A nanobody against 5-hydroxyisourate hydrolase

How does a binder hold on to a surface where acids and bases sit side by side, with only small nonpolar patches among them? Covering those patches can pay, but burying a charge without a partner is costly. That is the problem posed by this site on 5-hydroxyisourate hydrolase from Actinocorallia, and our binder is a nanobody. Every structure and binding effect here is a computed prediction, and nothing has been measured.

The target sequence, possibly one domain of the protein: MSITIKVVDTVQGRPARDIPARLDAYDGTTWGPVGEDVTDAAGRIAFDAPGDGPFRARLGVGQYFRSAFPEVQVIFDPAAGRSLHVHIAPHAYSAAVVAE

The starting nanobody: QVQLVESGGGSVQAGGSLRLSCVASGDTSSIFNMGWFRQAPGKEREGVAALNTRTGYTYYADSVKGRFTVSLDNAKNTVYLQMNSLKPEDTALYYCAASSRILFYGEFFTGYDYWGQGTQVTVSA

Predicted starting complex, target first:
Amino acid sequence: MSITIKVVDTVQGRPARDIPARLDAYDGTTWGPVGEDVTDAAGRIAFDAPGDGPFRARLGVGQYFRSAFPEVQVIFDPAAGRSLHVHIAPHAYSAAVVAE
Amino acid sequence: QVQLVESGGGSVQAGGSLRLSCVASGDTSSIFNMGWFRQAPGKEREGVAALNTRTGYTYYADSVKGRFTVSLDNAKNTVYLQMNSLKPEDTALYYCAASSRILFYGEFFTGYDYWGQGTQVTVSA
């Protein structure tokens, strides 16, 4: 299935470009790698992920700006939506799963 | 394949500076992280500095933070290590390394696929 991640820099009000991201899929026992990339100019990444989840998105927010969060991890169920929207600031973040 | 060649090593008195260079050649488009490591006689090799080649993000070992700066010249496929305020404990063989993976927190000094032959740095008291 296609999983999309979008990252927004809420301090600047802009897409967060060049965020390192890694997606993992749970197989019932352990997390296996799906893929890794950096966000594009629109703050987006897409992955072609196997199975029905859950998935774990790992975002290298501390590599984008100085942050209280060196990394943000979000475990989500793709049945609720296949687009993960993450809003980031140096001391806060939010994550929402969005239906297509 | 990626080949890495270090240069710029030498002898310097404590408090001095040196600049190391590492030229990457071959299939460099597949490299997402580069790093500097060092090994003193009788000690294990340790990470010094790391750089994400896509984003320019840098990470440093605590022992060199504030004294060493890693940088990248994309046009020359060259990574530099600027070493200031050198101490005798910085004496080591310095290696350049590269990774075909994007490295995350806790991984900046692991998972390197390619290694140079090293360049010696000697800091006298």

Numbering runs sequentially along each chain and follows no antibody scheme. At the start, the binder's CDR3 does most of the touching. Its I102 and F104 cover strand residues around target P20, R101 pairs with target E36, and E107 pairs with target R22 and R58. Binder Y57, in CDR2, and F108, in CDR3, rest against the target's helical Q63. Each candidate is made from the best design so far, the incumbent, and compared with it. Mutations always refer to the binder.

1. We begin in CDR3 with L103Q+E107A, and predicted binding is reduced. In the incumbent, the backbone of L103 hydrogen-bonds to target Q63, while E107 forms salt bridges with target R22 and R58. Alanine cannot pair with an arginine, which is a plausible cost, though the polar glutamine may contribute too. The model cannot place this candidate reliably, so we have no new contacts to inspect.

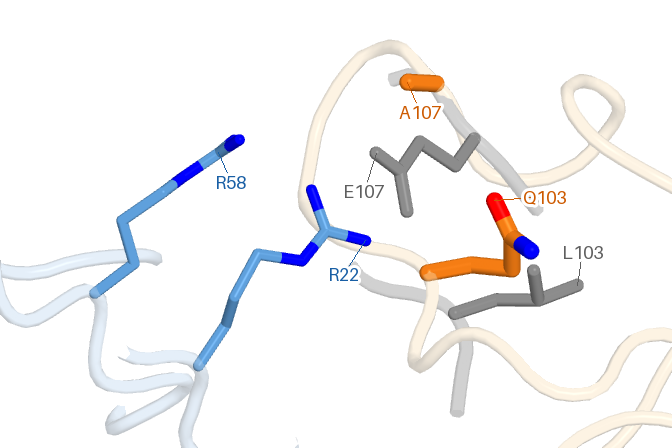
L103Q+E107A near target R22 and R58, with old side chains in gray, new ones in orange and target residues in blue. Throughout, dashed lines are the polar contacts of just the one model drawn; the text counts only contacts that most of the models share.

2. Y57F+Y105L is predicted to bind more tightly. The partners stay the same: F57 lies against target Q63, and L105, in CDR3, against the target's loop residue P70. Both mutations remove a hydroxyl, and leucine is also less bulky, which might ease the fit against proline. The contacts alone do not explain the gain or say which mutation supplies it. This becomes the incumbent.

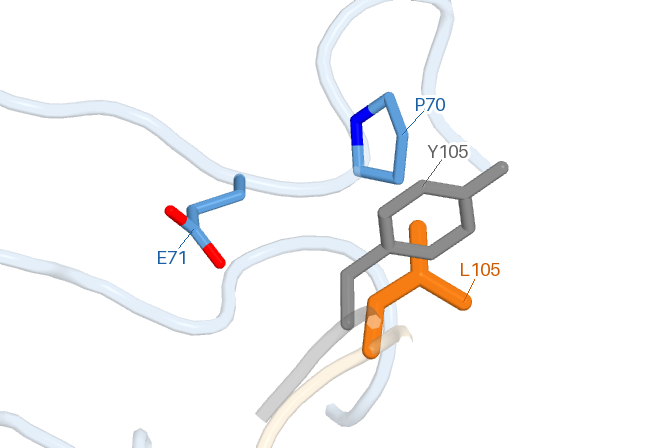
Y105L beside target P70 and E71.

3. With E107W+F108L, the nanobody is much less likely to bind, by the model. No dependable pose emerges. Tryptophan puts a large neutral ring where an acid paired with target R22 and R58, and leucine removes the flat ring that lay against target Q63. Either loss could matter, and we keep neither mutation.

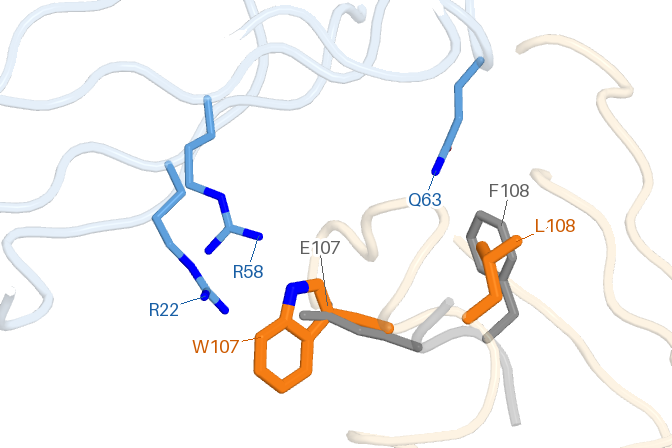
E107W+F108L with target R22, R58 and Q63.

4. F104R+F108K is predicted to be strongly deleterious. F104 has been covering target P20, A21, R22, R58, L59 and G60, and F108 has been touching target Q63. The new arrangement is uncertain, but both mutations replace a hydrophobic ring with a positive charge. An arginine next to the target's R22 and R58 seems an especially poor match.

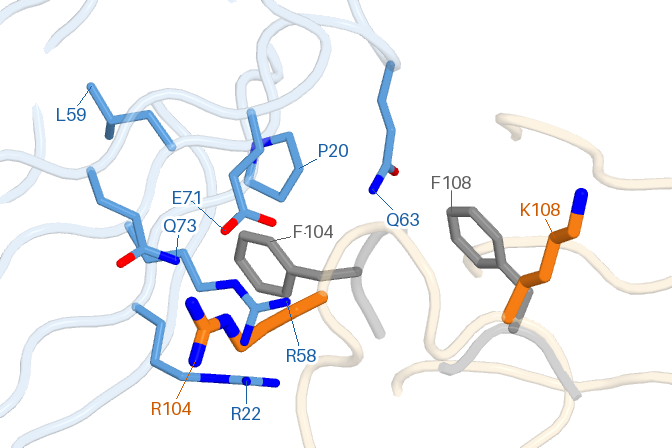
F104R+F108K laid onto the earlier design's pose, near target P20, R22, R58 and Q63.

5. Next comes F57Y+I102P, and predicted binding is improved. The restored tyrosine touches target G62 as well as Q63. Proline still packs against target E36 and D37, but gives up isoleucine's backbone hydrogen bonds to R22 and E36.

The rest of the interface shifts too. Binder F32, in CDR1, meets target V38, while in CDR2, N52 hydrogen-bonds to target Q63 and R54 reaches target D18. F104 leaves target G60, E107 loses target R58, and L105 moves off target P70 to lie against E71, its backbone bonding to R58 and E71. Perhaps the stiffer loop seats the nanobody differently, although we cannot separate the mutations. We carry both forward.

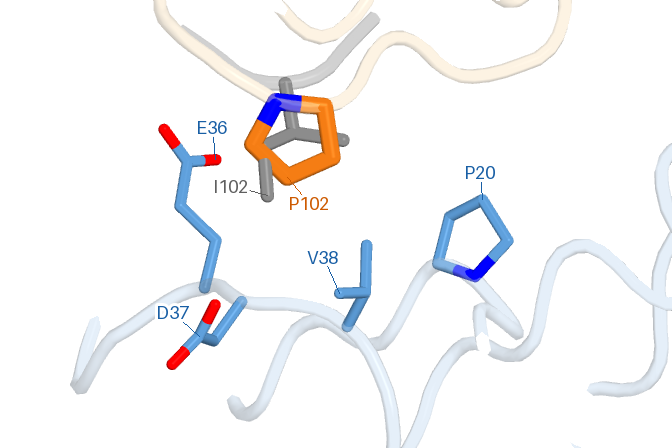
I102P among target P20, E36, D37 and V38.

6. Predicted binding is sharply reduced by L103A+F104Y+L105W+F108V. Alanine shrinks the residue whose backbone holds target Q63, and valine removes a ring from that same partner. Tyrosine adds a hydroxyl at the patch around target P20, and tryptophan adds bulk beside target E71. With so many changes and no trustworthy pose, we cannot single out a cause.

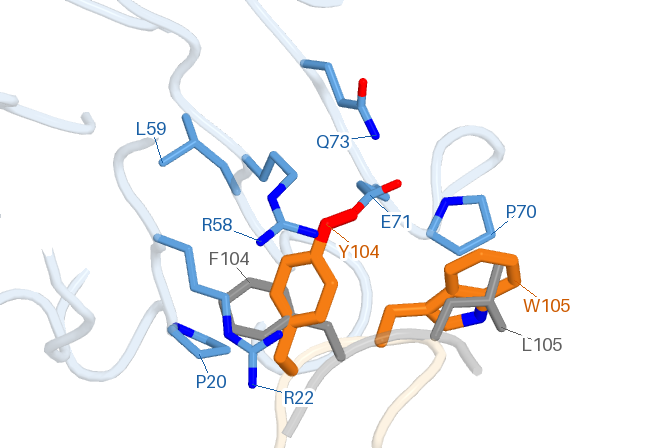
F104Y+L105W near target P20, R22, R58 and E71.

7. T55E+L103P+F104I+L105I is predicted to bind far more weakly. Binder T55, in CDR2, has been touching target D18 and Q63 and hydrogen-bonding to the Q63 backbone, so a glutamate here risks repulsion from D18. In CDR3, proline and the isoleucines, which branch close to the backbone, could distort the stretch that bonds to target Q63, R58 and E71. These remain inferences, because the model settles on no convincing complex.

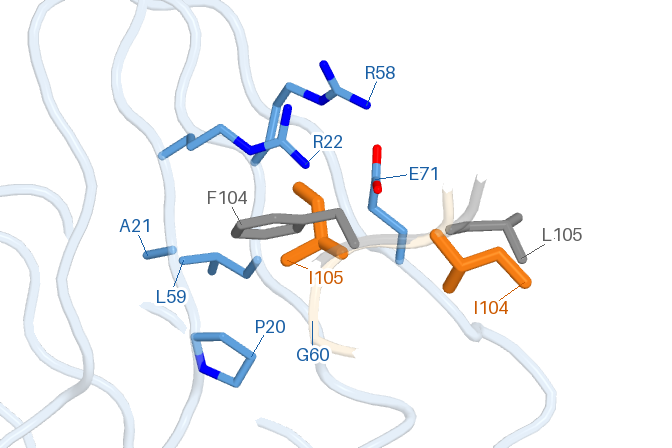
F104I+L105I beside target P20, R22, R58 and E71.

8. By the model, F32Y+L105Y is less likely to bind. Y32 keeps its contact with target V38 and adds a hydrogen bond to D37, and E107 regains target R58. But Y105 returns to target P70, giving up leucine's packing on E71 and the backbone bonds to R58 and E71, while F104 slips off target L59 and E71. Those losses may outweigh the new polar contacts, which would fit the earlier gain when tyrosine left position 105.

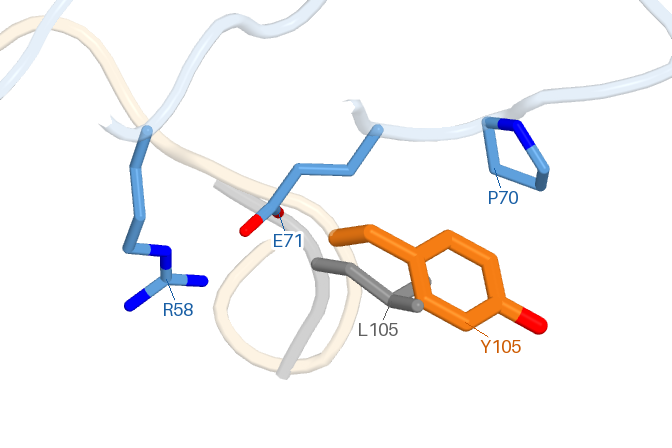
L105Y with target R58, P70 and E71.

9. For F32W+R54N+Y57R+F108V, predicted binding is greatly reduced. Tryptophan enlarges the ring on target V38, and asparagine removes the positive charge beside target D18. The other mutations strip the aromatic rings from around target Q63. Any of these could hurt, and the pose is too uncertain to tell us which.

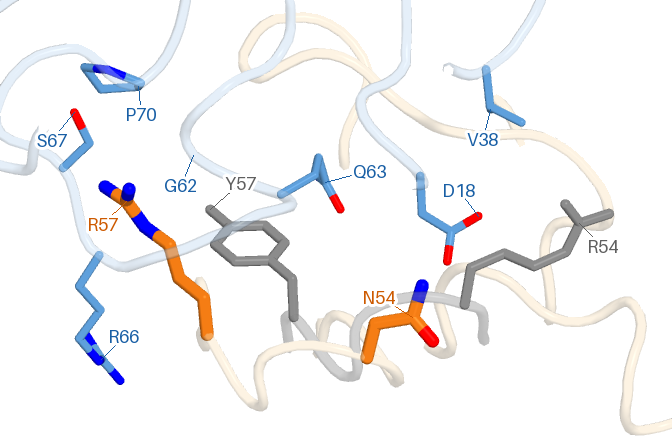
Y57R+R54N near target D18, G62, Q63 and R66.

10. Y57R+L105I is predicted to be deleterious. Where tyrosine lay on target G62 and Q63, arginine hydrogen-bonds to the G62 backbone and touches Q63, but also comes close to the like charge of target R66. I105 still packs on target E71, without leucine's backbone bonds to R58 and E71. Binder P102 gains contacts with target P20, R22 and V38, yet repulsion and the lost bonds may cost more than these return.

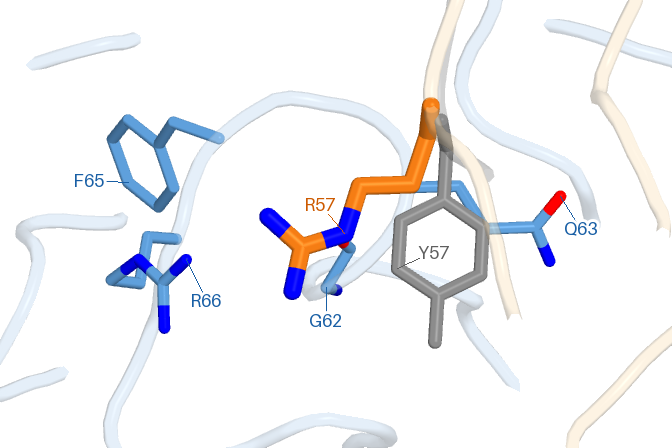
Y57R beside target G62, Q63 and R66.

11. N33V+Y57F+P102I+F104L is more likely to bind, by the model. Position 33, in CDR1, has no persistent target contact before or after, so any effect there is probably indirect. F57 keeps tyrosine's contacts with target G62 and Q63. I102 covers target P20, A21 and E36, and its backbone again bonds to E36, where proline had only packed against E36 and D37.

L104 keeps target P20, R22 and R58 but lets go of A21, L59 and E71, and the L105 backbone loses target R58. Isoleucine and leucine may share the nonpolar patch more comfortably than the previous pair did, though no mutation is tested alone. All four pass into the new incumbent.

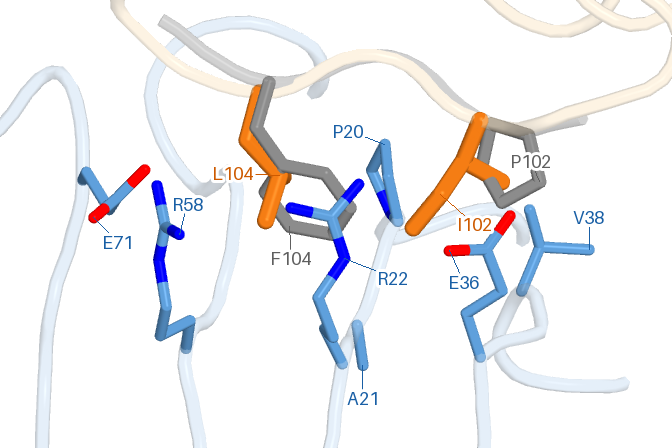
F104L+P102I among target P20, A21, R22, E36 and R58.

12. F32Y+T55S is predicted to bind more weakly. Y32 touches target V38 just as phenylalanine did, this time without a hydrogen bond to D37. Serine preserves the bond to the target's Q63 backbone but loses threonine's packing against D18 and Q63. That suggests threonine's methyl group is useful, although the added hydroxyl at position 32 may share the blame.

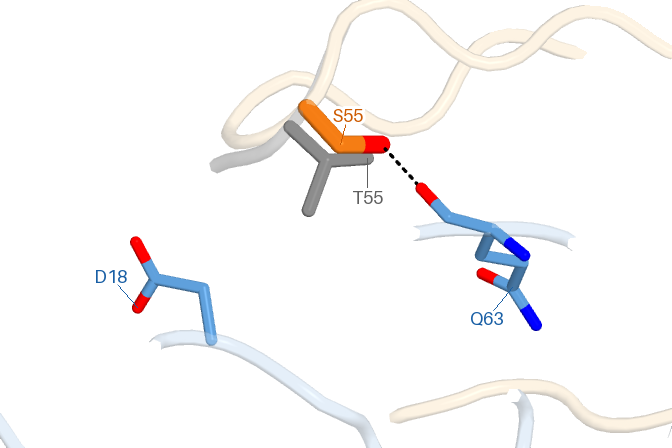
T55S between target D18 and Q63.

13. The model makes I102Y+L103I much less likely to bind, and offers no reliable pose. I102 has been fitting against target P20, A21 and E36, in a space that suits a compact side chain and may not admit tyrosine. Isoleucine at 103 could also disturb the backbone bond to target Q63.

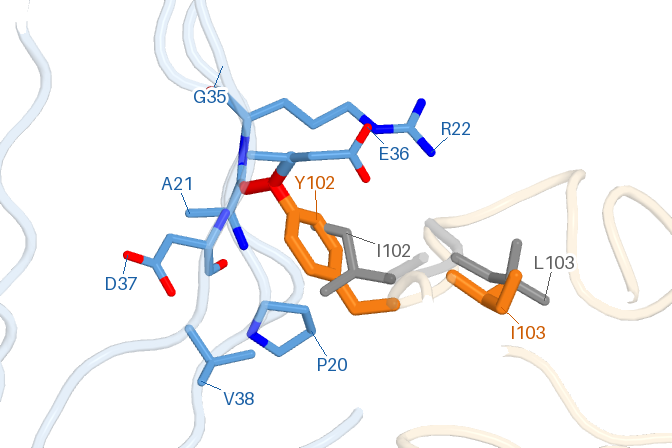
I102Y+L103I near target P20, A21, R22 and E36.

14. L103E+L105F is predicted to be highly deleterious. Yet E103 keeps the backbone bond to target Q63, F105 keeps its hold on target E71 and adds P70, and E107 recovers target R58. The contacts do not account for so large a drop. One possibility is that leucine at 103 supports the loop's shape in a way that a charged side chain cannot.

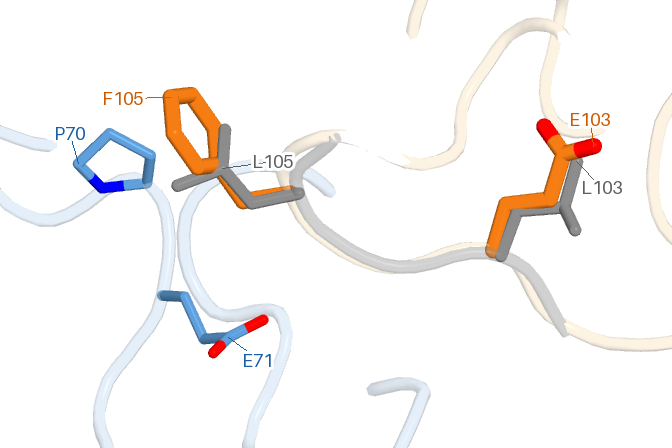
L105F+L103E beside target P70 and E71.

15. With T55G+I102Y, predicted binding is severely reduced. Glycine removes the side chain that touched target D18 and Q63, and tyrosine again replaces the isoleucine on target P20, A21 and E36. The binding position is once more unresolved. The recurrence casts suspicion on Y102, but it has had a different companion mutation each time.

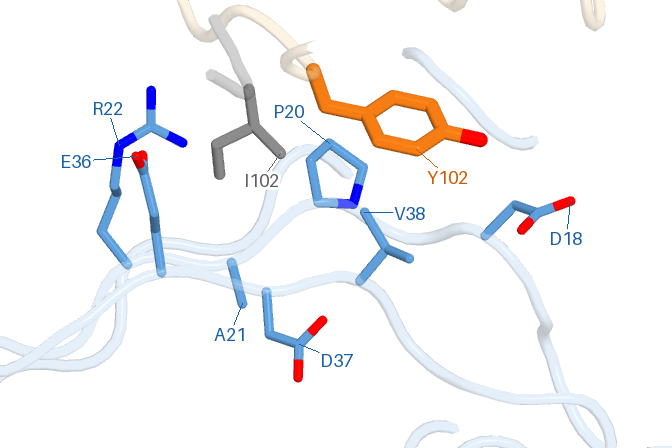
I102Y among target P20, A21, E36 and D37.

16. N52R+F108N is predicted to bind much more weakly. Both original residues engage target Q63, N52 by a hydrogen bond and F108 by packing. A long arginine may not fit where the short amide sat, and asparagine cannot supply the ring's broad face. Without a credible pose, we cannot divide the loss between them.

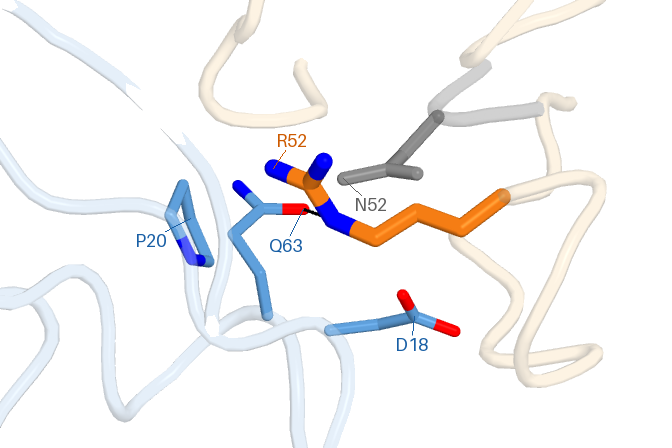
N52R near target D18, P20 and Q63.

The best design overall is candidate 11, which differs from the start by N33V+Y57F+F104L+Y105L. It is predicted to bind far more tightly than the starting nanobody, and its modelled interface is confident.

Its sequence: QVQLVESGGGSVQAGGSLRLSCVASGDTSSIFVMGWFRQAPGKEREGVAALNTRTGFTYYADSVKGRFTVSLDNAKNTVYLQMNSLKPEDTALYYCAASSRILLLGEFFTGYDYWGQGTQVTVSA

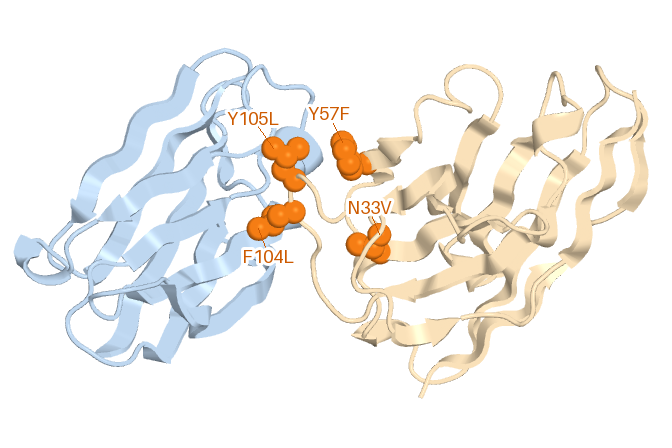
The whole final complex, with the target in pale blue, the binder in pale orange and side chains that differ from the start as orange spheres.

So what does this target want? Mutations always came in groups, so the preferences at single positions are inferences. On the strands, the predictions favor compact hydrophobic side chains: binder I102 and L104 over target P20, with L105 against the nearby loop residue E71. Proline at 102 and phenylalanine at 104 also appear in improving candidates. Around this patch, the favored design matches the target's charges, with R101 at target E36, E107 at target R22 and R54 beside target D18, while F32 covers target V38.

Target Q63 is the other focus. There the predictions favor an aromatic ring at binder position 57, phenylalanine at 108, and the small hydrogen-bonding residues N52 and T55. They also favor keeping L103, even though its contact runs through the backbone.

They disfavor bulky rings at 102 and 105, larger rings than phenylalanine at 32, and the loss of E107 or F108. They also argue against positive charge at 104 or 57, facing the target's arginines, and against acids at 55 or 103. In these predictions, an added hydrogen bond or salt bridge is no guarantee of tighter binding, and the best design is the one that pairs modest nonpolar side chains with well-placed polar contacts.